# Mutations in a nanobody designed against a bacterial mRNA interferase

The target, a bacterial mRNA interferase: MRTSIKQGDIYTSDLGTMEGHEQRGFRPVLIMQNNILNIHLNTIIIAPLTSNLSTKDALTTYFLPKTSHQLQKDSVILLHQIRGIDKTRLRKKIARIGDKEFAHIRKQLSLIFWNI

The starting nanobody, numbered sequentially along the chain: EVQLVESGGGLVQPGGSLTLSCAASGFTFSDYHMAWYRQAPGKKRELVAGILTFGLTDYMDSVKGRFTISRDNAKNSVYLQMNSLRAEDTAVYYCAAIAQSPSQRDYWGQGTLVTVSS

Predicted starting complex, target first:
């Protein structure tokens, strides 16, 4: 990978095969990791996307409408399934979300970590 | 019952062409990202090409410009056009449907053998 990877980019990726029930395989991912770490680490924190909209209103997800990015279909970001991967699993940058929308995603993510 | 059935493999000379097909049944094909993987003897299975539900494609570097993935949602099928074949393309090629929810599993075909040899 020779291009600079930025927080808010969406890449195609191969998340592997034969793992348990985690979202895996060829799919889009959102780059969650901050840009300082994106420069310095060999791994990168991502959230997978799905085209299955059944969970779009869940606490653990964020709905990404087709009108807010370069993707041609509505998508759901699976914030409960964020994980670190090797940068070499990233393949092609296909879209980018704006800073305003990423701020909303960050807010939704903080709700997952909150204990009562 | 979910099925992915690959076809179109065979023996071909270097520089030749093959078209692989994968017919899907038992699930809503248009909702799945699709991919072709391959595995050569003694090698790890590797992603060859992928196509998202909305048609955006990606390829491993060694096949860019030679292979084309496509899908036909009306026929529940995904294709891999392979041109300018080389000996290193020899492998079993697998069609995969990529799970779109945590409660689903990926689906895999049985594979079709492609041999590139003079």
């Amino acid at each position: 990978m020779r291009t600079s990877i930025k927080q808010g980019d969406i890449y195609t990726s191969d998340l592997g095969t034969m793992e348990g029930h985690e979202q895996r395989g060829f799919r889009p991912v959102l780059i969650m990791q901050n840009n300082i770490l994106n420069i310095h680490l060999n791994t990168i924190i991502i959230a997978p996307l799905t085209s299955n909209l059944s969970t779009k209103d869940a606490l653990t997800t964020y709905f990404l409408p087709k009108t807010s990015h370069q993707l041609q279909k509505d998508s759901v970001i699976l914030l409960h399934q964020i994980r670190g991967i090797d940068k070499t699993r990233l393949r092609k940058k296909i879209a980018r979300i704006g800073d305003k929308e990423f701020a909303h995603i960050r807010k939704q993510l903080s709700l997952i970590f909150w204990n009562i | 019952e979910v099925q992915l059935v690959e076809s179109g493999g065979g023996l071909v000379q270097p520089g030749g062409s093959l078209t692989l097909s994968c017919a899907a049944s038992g699930f809503t094909f248009s909702d799945y990202h699709m991919a072709w993987y391959r595995q050569a003897p003694g090698k790890k299975r590797e992603l060859v090409a992928g196509i998202l539900t909305f048609g955006l494609t990606d390829y491993m570097d060694s096949v860019k410009g030679r292979f084309t993935i496509s899908r036909d949602n009306a026929k529940n099928s995904v294709y891999l056009q392979m041109n300018s074949l080389r000996a290193e393309d020899t492998a079993v090629y697998y069609c995969a449907a990529i799970a779109q929810s945590p409660s689903q599993r990926d689906y895999w075909g049985q594979g079709t053998l492609v041999t590139v040899s003079s």

All structures and binding outcomes here were predicted by computation, and none was measured.

## I98S/P102L

The I98S/P102L mutant's predicted affinity rose above that of the starting design. Both positions lie in the binder's CDR3 loop. Ile98 had rested against target Gly25 and Phe26, whereas the smaller, polar Ser98 hydrogen-bonded to the backbone of that phenylalanine. Binder Pro102 had only grazed the target, but leucine reached target Leu78 and His80. Binder Asp106 also gained a salt bridge to target Arg27.

Either the new hydrogen bond or the added nonpolar contact could have helped, so neither mutation could take the credit alone. Both were carried forward.

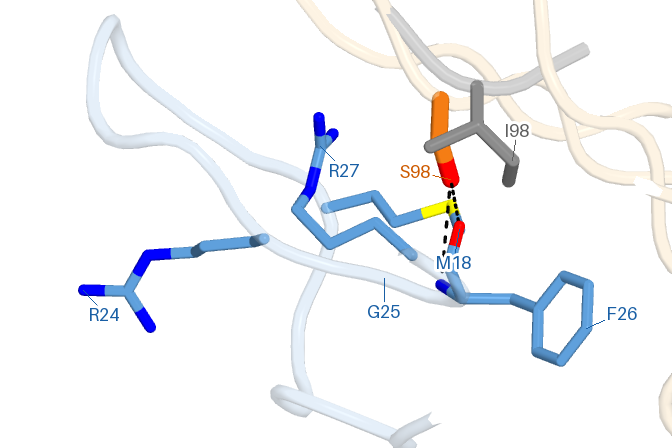
I98S, with the old side chain in gray, the new one in orange, and target residues including Gly25 and Phe26 in blue. In every panel, a dashed line is a polar contact in that particular model; some don't hold up in repeat predictions, and the text doesn't count them.

## Q100G

Compared with the best design so far, Q100G was predicted to leave affinity about the same. The side chain of Gln100, in CDR3, had hydrogen-bonded to target Thr50 and Ser51. Glycine gave up those bonds but kept the backbone hydrogen bond to Thr50. Polar groups can often bond to water nearly as well as to a partner, which may explain why the loss cost so little. Gln100 stayed.

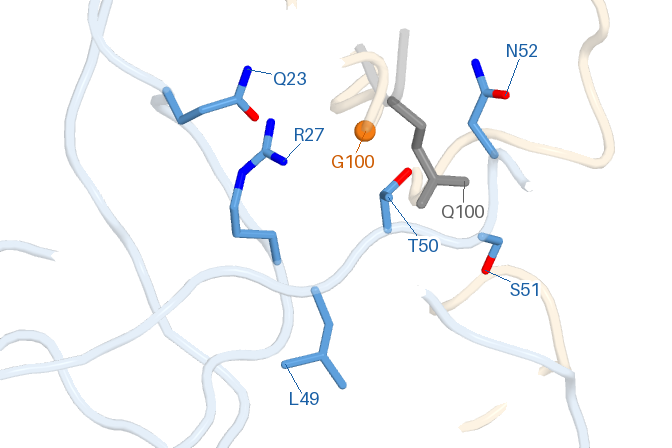
Q100G beside target Thr50, Ser51 and Asn52.

## D58T/A97L

Set against the best design so far, D58T/A97L came out worse in the prediction. In CDR2, Asp58 had hydrogen-bonded to target Thr12 and formed a salt bridge with target Arg91. Threonine kept the hydrogen bond but, being neutral, lost the salt bridge. Binder Tyr59 also lost its backbone hydrogen bond to that arginine.

The missing charge was a plausible cause. However, although binder position 97 made no lasting target contact as either residue, a bulkier leucine could have disturbed the base of CDR3. Neither mutation was kept.

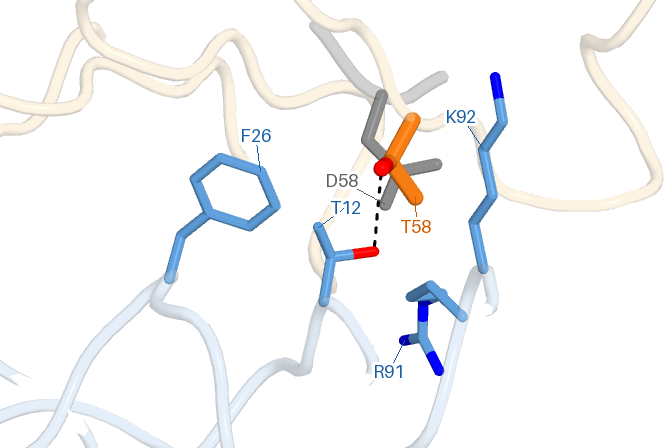
D58T with target Thr12, Phe26, Arg91 and Lys92.

## S101T

The S101T mutant's modelled binding roughly matched that of the best design so far. Ser101, in CDR3, had lightly brushed target Gln23 and Asn52. Threonine, which keeps the hydroxyl and adds a methyl group, made a backbone hydrogen bond to Gln23, while binder Leu47 lost its backbone hydrogen bond to target Arg91. These small changes apparently brought no net benefit, and the mutation was set aside.

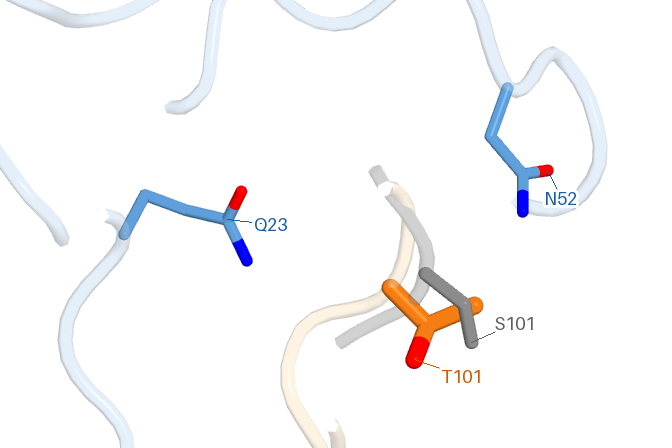
S101T near target Gln23 and Asn52.

## A99Q

In the A99Q mutant, binding was predicted to be weaker than in the best design so far. Ala99, in CDR3, had made a backbone hydrogen bond to target Arg27. Glutamine lost it and only skimmed target Arg27 and Asn52. A backbone bond can still depend on the side chain, and here the longer one may have pushed the loop out of position. Ala99 was retained.

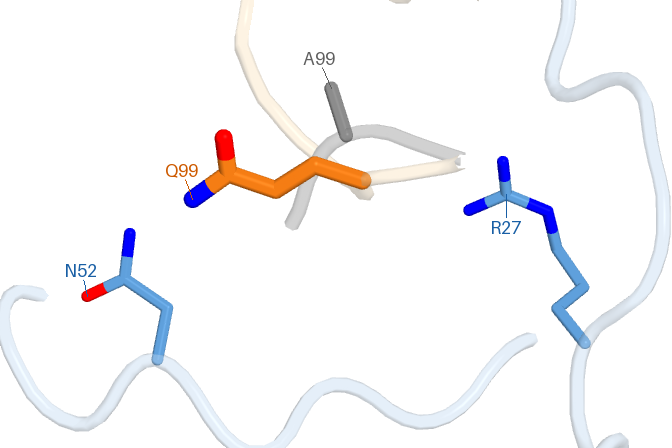
A99Q alongside target Arg27 and Asn52.

## S101D

The S101D mutant's computed affinity climbed above that of the best design so far. The contacts did not explain why: like serine, the binder's new aspartate made only glancing contact with target Asn52. A negative charge may have suited a loop that lay along target Arg24 and Arg27, since charges attract without touching. S101D was carried forward.

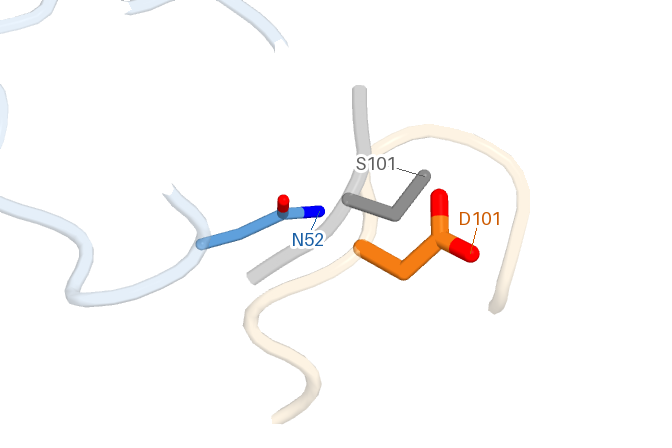
S101D next to target Asn52.

## D58E

Relative to the best design so far, D58E was predicted to enhance affinity greatly. Like aspartate, the CDR2 glutamate hydrogen-bonded to target Thr12, lay against Phe26 and formed a salt bridge with Arg91. More changed in CDR3, where Asp101 now touched target Leu78 and hydrogen-bonded to target Gln81, and Leu102 gained a backbone hydrogen bond to target Arg24. Some contacts disappeared, including the backbone hydrogen bond from binder Thr57 to target Lys92.

Glutamate is one methylene longer than aspartate. That reach may have preserved the charge pair while letting the nanobody settle into a better position. D58E joined the design.

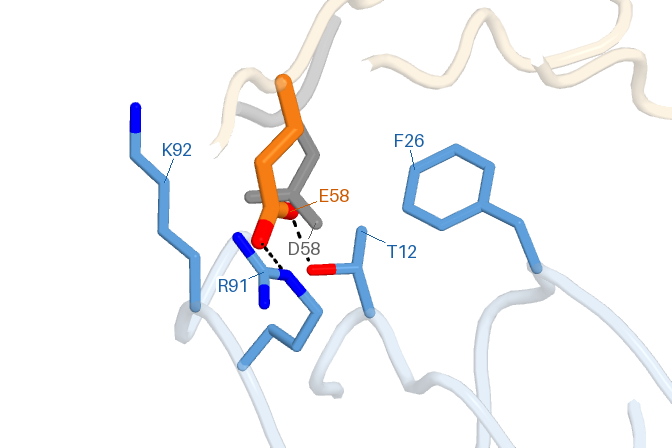
D58E among target Thr12, Phe26, Arg91 and Lys92.

## D101T

The prediction for D101T was far worse than for the best design so far. Binder Asp101 had engaged target Leu78 and Gln81, but with threonine the nanobody could not be placed reliably, leaving no new contacts to inspect. Threonine had earlier matched serine while aspartate had beaten it, so both results suggested a preference for the carboxylate. Asp101 stayed.

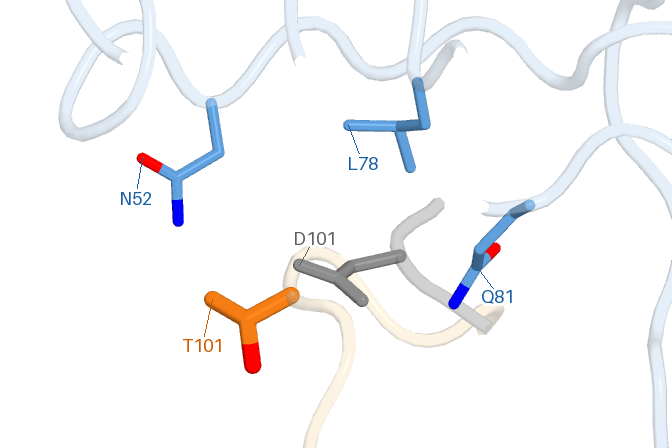
D101T with target Asn52, Leu78 and Gln81.

## R105Q/D106S

In predicted binding, the R105Q/D106S mutant underperformed the best design so far. In CDR3, Arg105 had only brushed target Glu22 and Arg24, and glutamine made no persistent contact. Binder Asp106 had done much more, forming salt bridges with target Arg24 and Arg27 and a hydrogen bond to the backbone of Gly25. Serine kept none of these bonds.

Removing an acid from this basic patch was the likelier cause, although neither mutation was tested alone. Both were dropped.

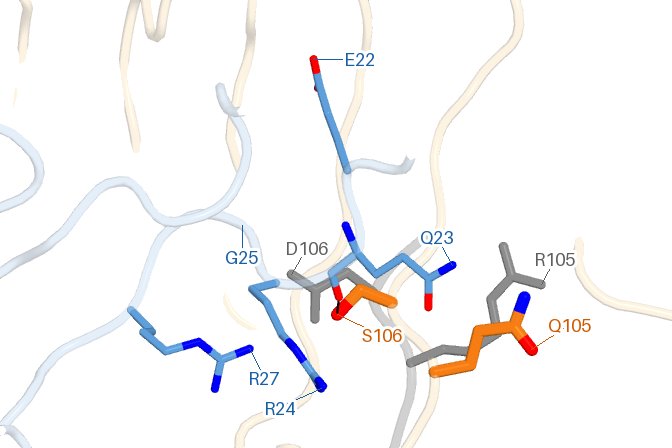
R105Q/D106S with target Glu22, Arg24, Gly25 and Arg27.

## A35Y/Q100L

In the A35Y/Q100L mutant, the hold on the target was expected to be far weaker than in the best design so far. Ala35, in CDR1, had just reached target Phe26, and binder Gln100 had contacted target Thr50 and hydrogen-bonded to Ser51. The mutant gave no trustworthy model of the complex.

Because glycine had been tolerated at position 100 in an earlier design, crowding by the large tyrosine was a reasonable suspicion. A nonpolar leucine beside the target's hydroxyl groups could also have hurt. Neither mutation was adopted.

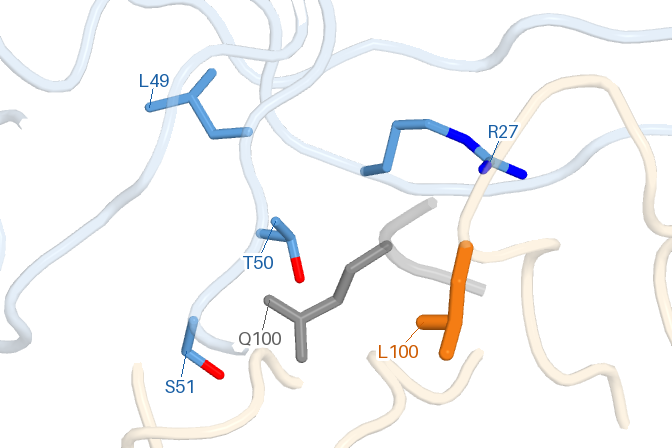
Q100L laid onto the earlier design's pose, near target Leu49, Thr50 and Ser51.

## D101S/R105K

The D101S/R105K mutant's predicted affinity sank far below that of the best design so far. Its binding arrangement was too uncertain to read. Serine removed the CDR3 carboxylate beside target Leu78 and Gln81, whereas lysine preserved the charge at a binder position with little target contact. Together with D101T, this pointed toward the loss of Asp101, without clearing R105K. The pair was discarded.

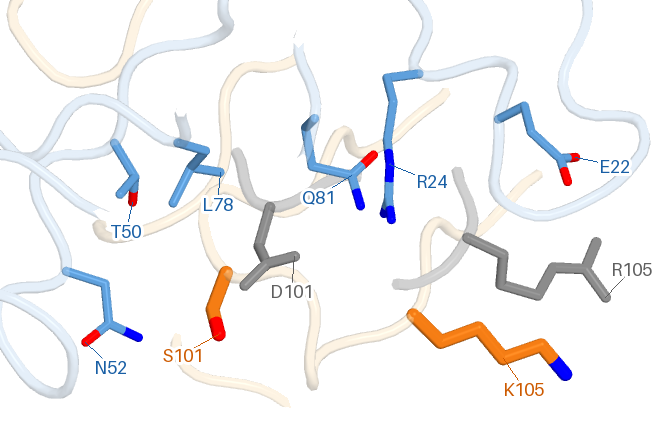
D101S/R105K with target Glu22, Arg24, Leu78 and Gln81.

## S98E/R105K

Compared with the best design so far, S98E/R105K was predicted to reduce affinity sharply. Binder Ser98 had hydrogen-bonded to the backbone of target Phe26, and binder Arg105 had sat at the fringe of the interface. No dependable complex emerged for the mutant. Glutamate may have been too long for a site so close to the target's backbone, despite the arginines nearby, but the lysine's share again could not be separated. Neither was kept.

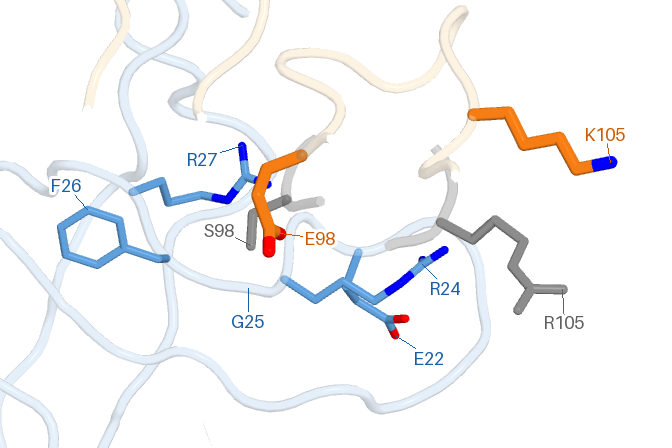
S98E/R105K beside target Glu22, Arg24, Gly25, Phe26 and Arg27.

## L102P

Judged against the best design so far, L102P was computed to be far worse. Leu102, in CDR3, had nestled against target Arg27, Pro48 and Arg83 and made backbone hydrogen bonds to target Arg24 and Gln81. Restoring the starting proline left the nanobody's placement unresolved. Proline has less reach, lacks a backbone NH and restricts a loop's shape, any of which could have mattered. Leu102 remained.

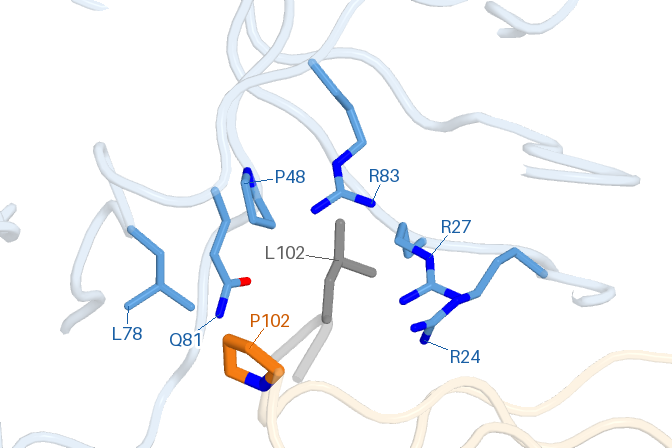
L102P overlaid on the earlier design's pose, with target Arg24, Arg27, Pro48, Gln81 and Arg83.

## S98W

The S98W mutant's modelled binding fell far short of the best design so far. Tryptophan spread across target Arg24, Gly25 and Phe26 but lost serine's hydrogen bond to the Phe26 backbone. In the binder's framework, Tyr37 also lost its hydrogen bonds to target Asp14 and the Phe26 backbone. The large ring probably gained its packing by displacing these polar contacts, so filling more space brought no advantage. Ser98 was retained.

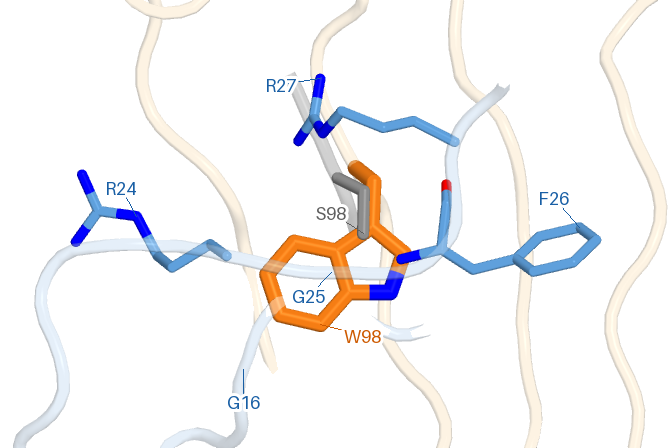
S98W against target Arg24, Gly25 and Phe26.

## G50T

In the G50T mutant, binding was predicted to be much weaker than in the best design so far. Gly50, in CDR2, had scarcely met target Phe26, while threonine pressed against it. Meanwhile, binder Tyr37 lost its hydrogen bond to the Phe26 backbone, and binder Tyr59 lost its backbone hydrogen bond to target Arg91. Glycine may have been useful for the room it left the target's aromatic ring, and it stayed.

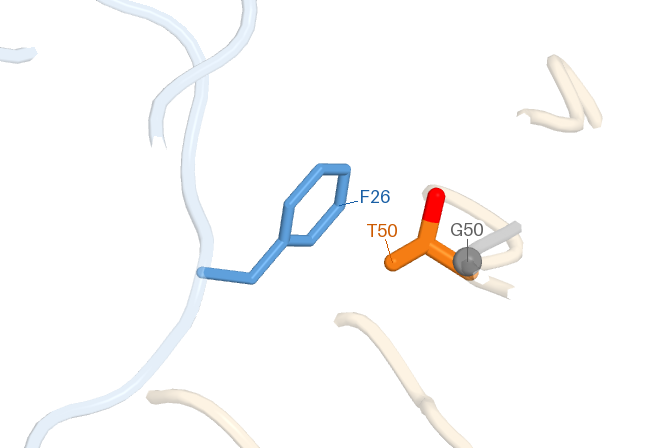
G50T next to target Phe26.

## L102G

The L102G mutant's expected affinity dropped far below that of the best design so far. Glycine removed the CDR3 side chain that had lain against target Arg27, Pro48 and Arg83, and no convincing bound structure was found. Unlike proline, glycine keeps its backbone NH, so the two results together suggested that the leucine side chain itself mattered, through packing or by shaping the loop. The mutation was not kept.

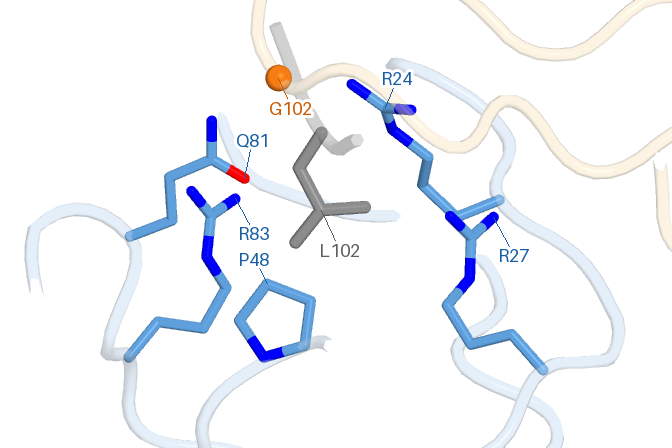
L102G superimposed on the earlier design's pose, with target Arg27, Pro48 and Arg83.

## The best design overall

The best design carried D58E/I98S/S101D/P102L. It had a confidently modelled interface and was predicted to bind far better than the starting nanobody.

Its sequence: EVQLVESGGGLVQPGGSLTLSCAASGFTFSDYHMAWYRQAPGKKRELVAGILTFGLTEYMDSVKGRFTISRDNAKNSVYLQMNSLRAEDTAVYYCAASAQDLSQRDYWGQGTLVTVSS

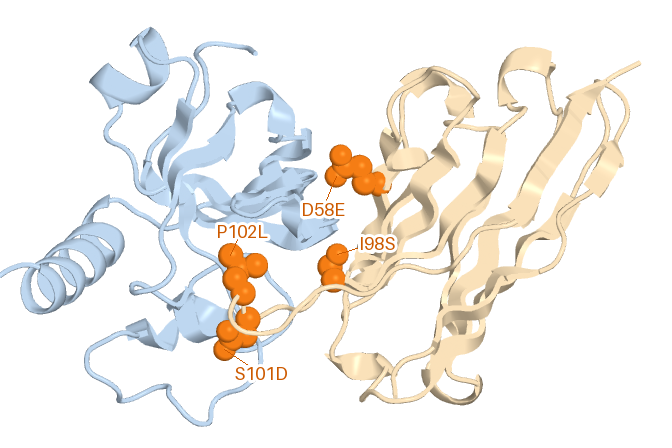
The whole final complex, with the target in pale blue, the binder in pale orange and the side chains of D58E/I98S/S101D/P102L as orange spheres.

## What this target wants from a binder

The predictions favored acidic binder residues facing the target's arginines: glutamate at 58 for Arg91, and probably aspartate at 106 for Arg24 and Arg27. They also favored aspartate at binder position 101, beside target Gln81, and leucine at 102, against target Pro48 and the neighboring arginines.

Around target Phe26 and Arg27, they favored small binder residues, namely Gly50, Ser98 and Ala99, which seemed to let hydrogen bonds involving the backbone form. Framework Tyr37 and Leu47 and the nonpolar CDR2 residues Leu52, Phe54 and Leu56 also supported the modelled interface, but were never varied. Binder position 100 tolerated glycine in the design where it was tried.

The predictions argued against neutralizing the binder's interface acids, replacing Leu102 with proline or glycine, and adding bulk where the nanobody lay close to target Phe26 and Arg27.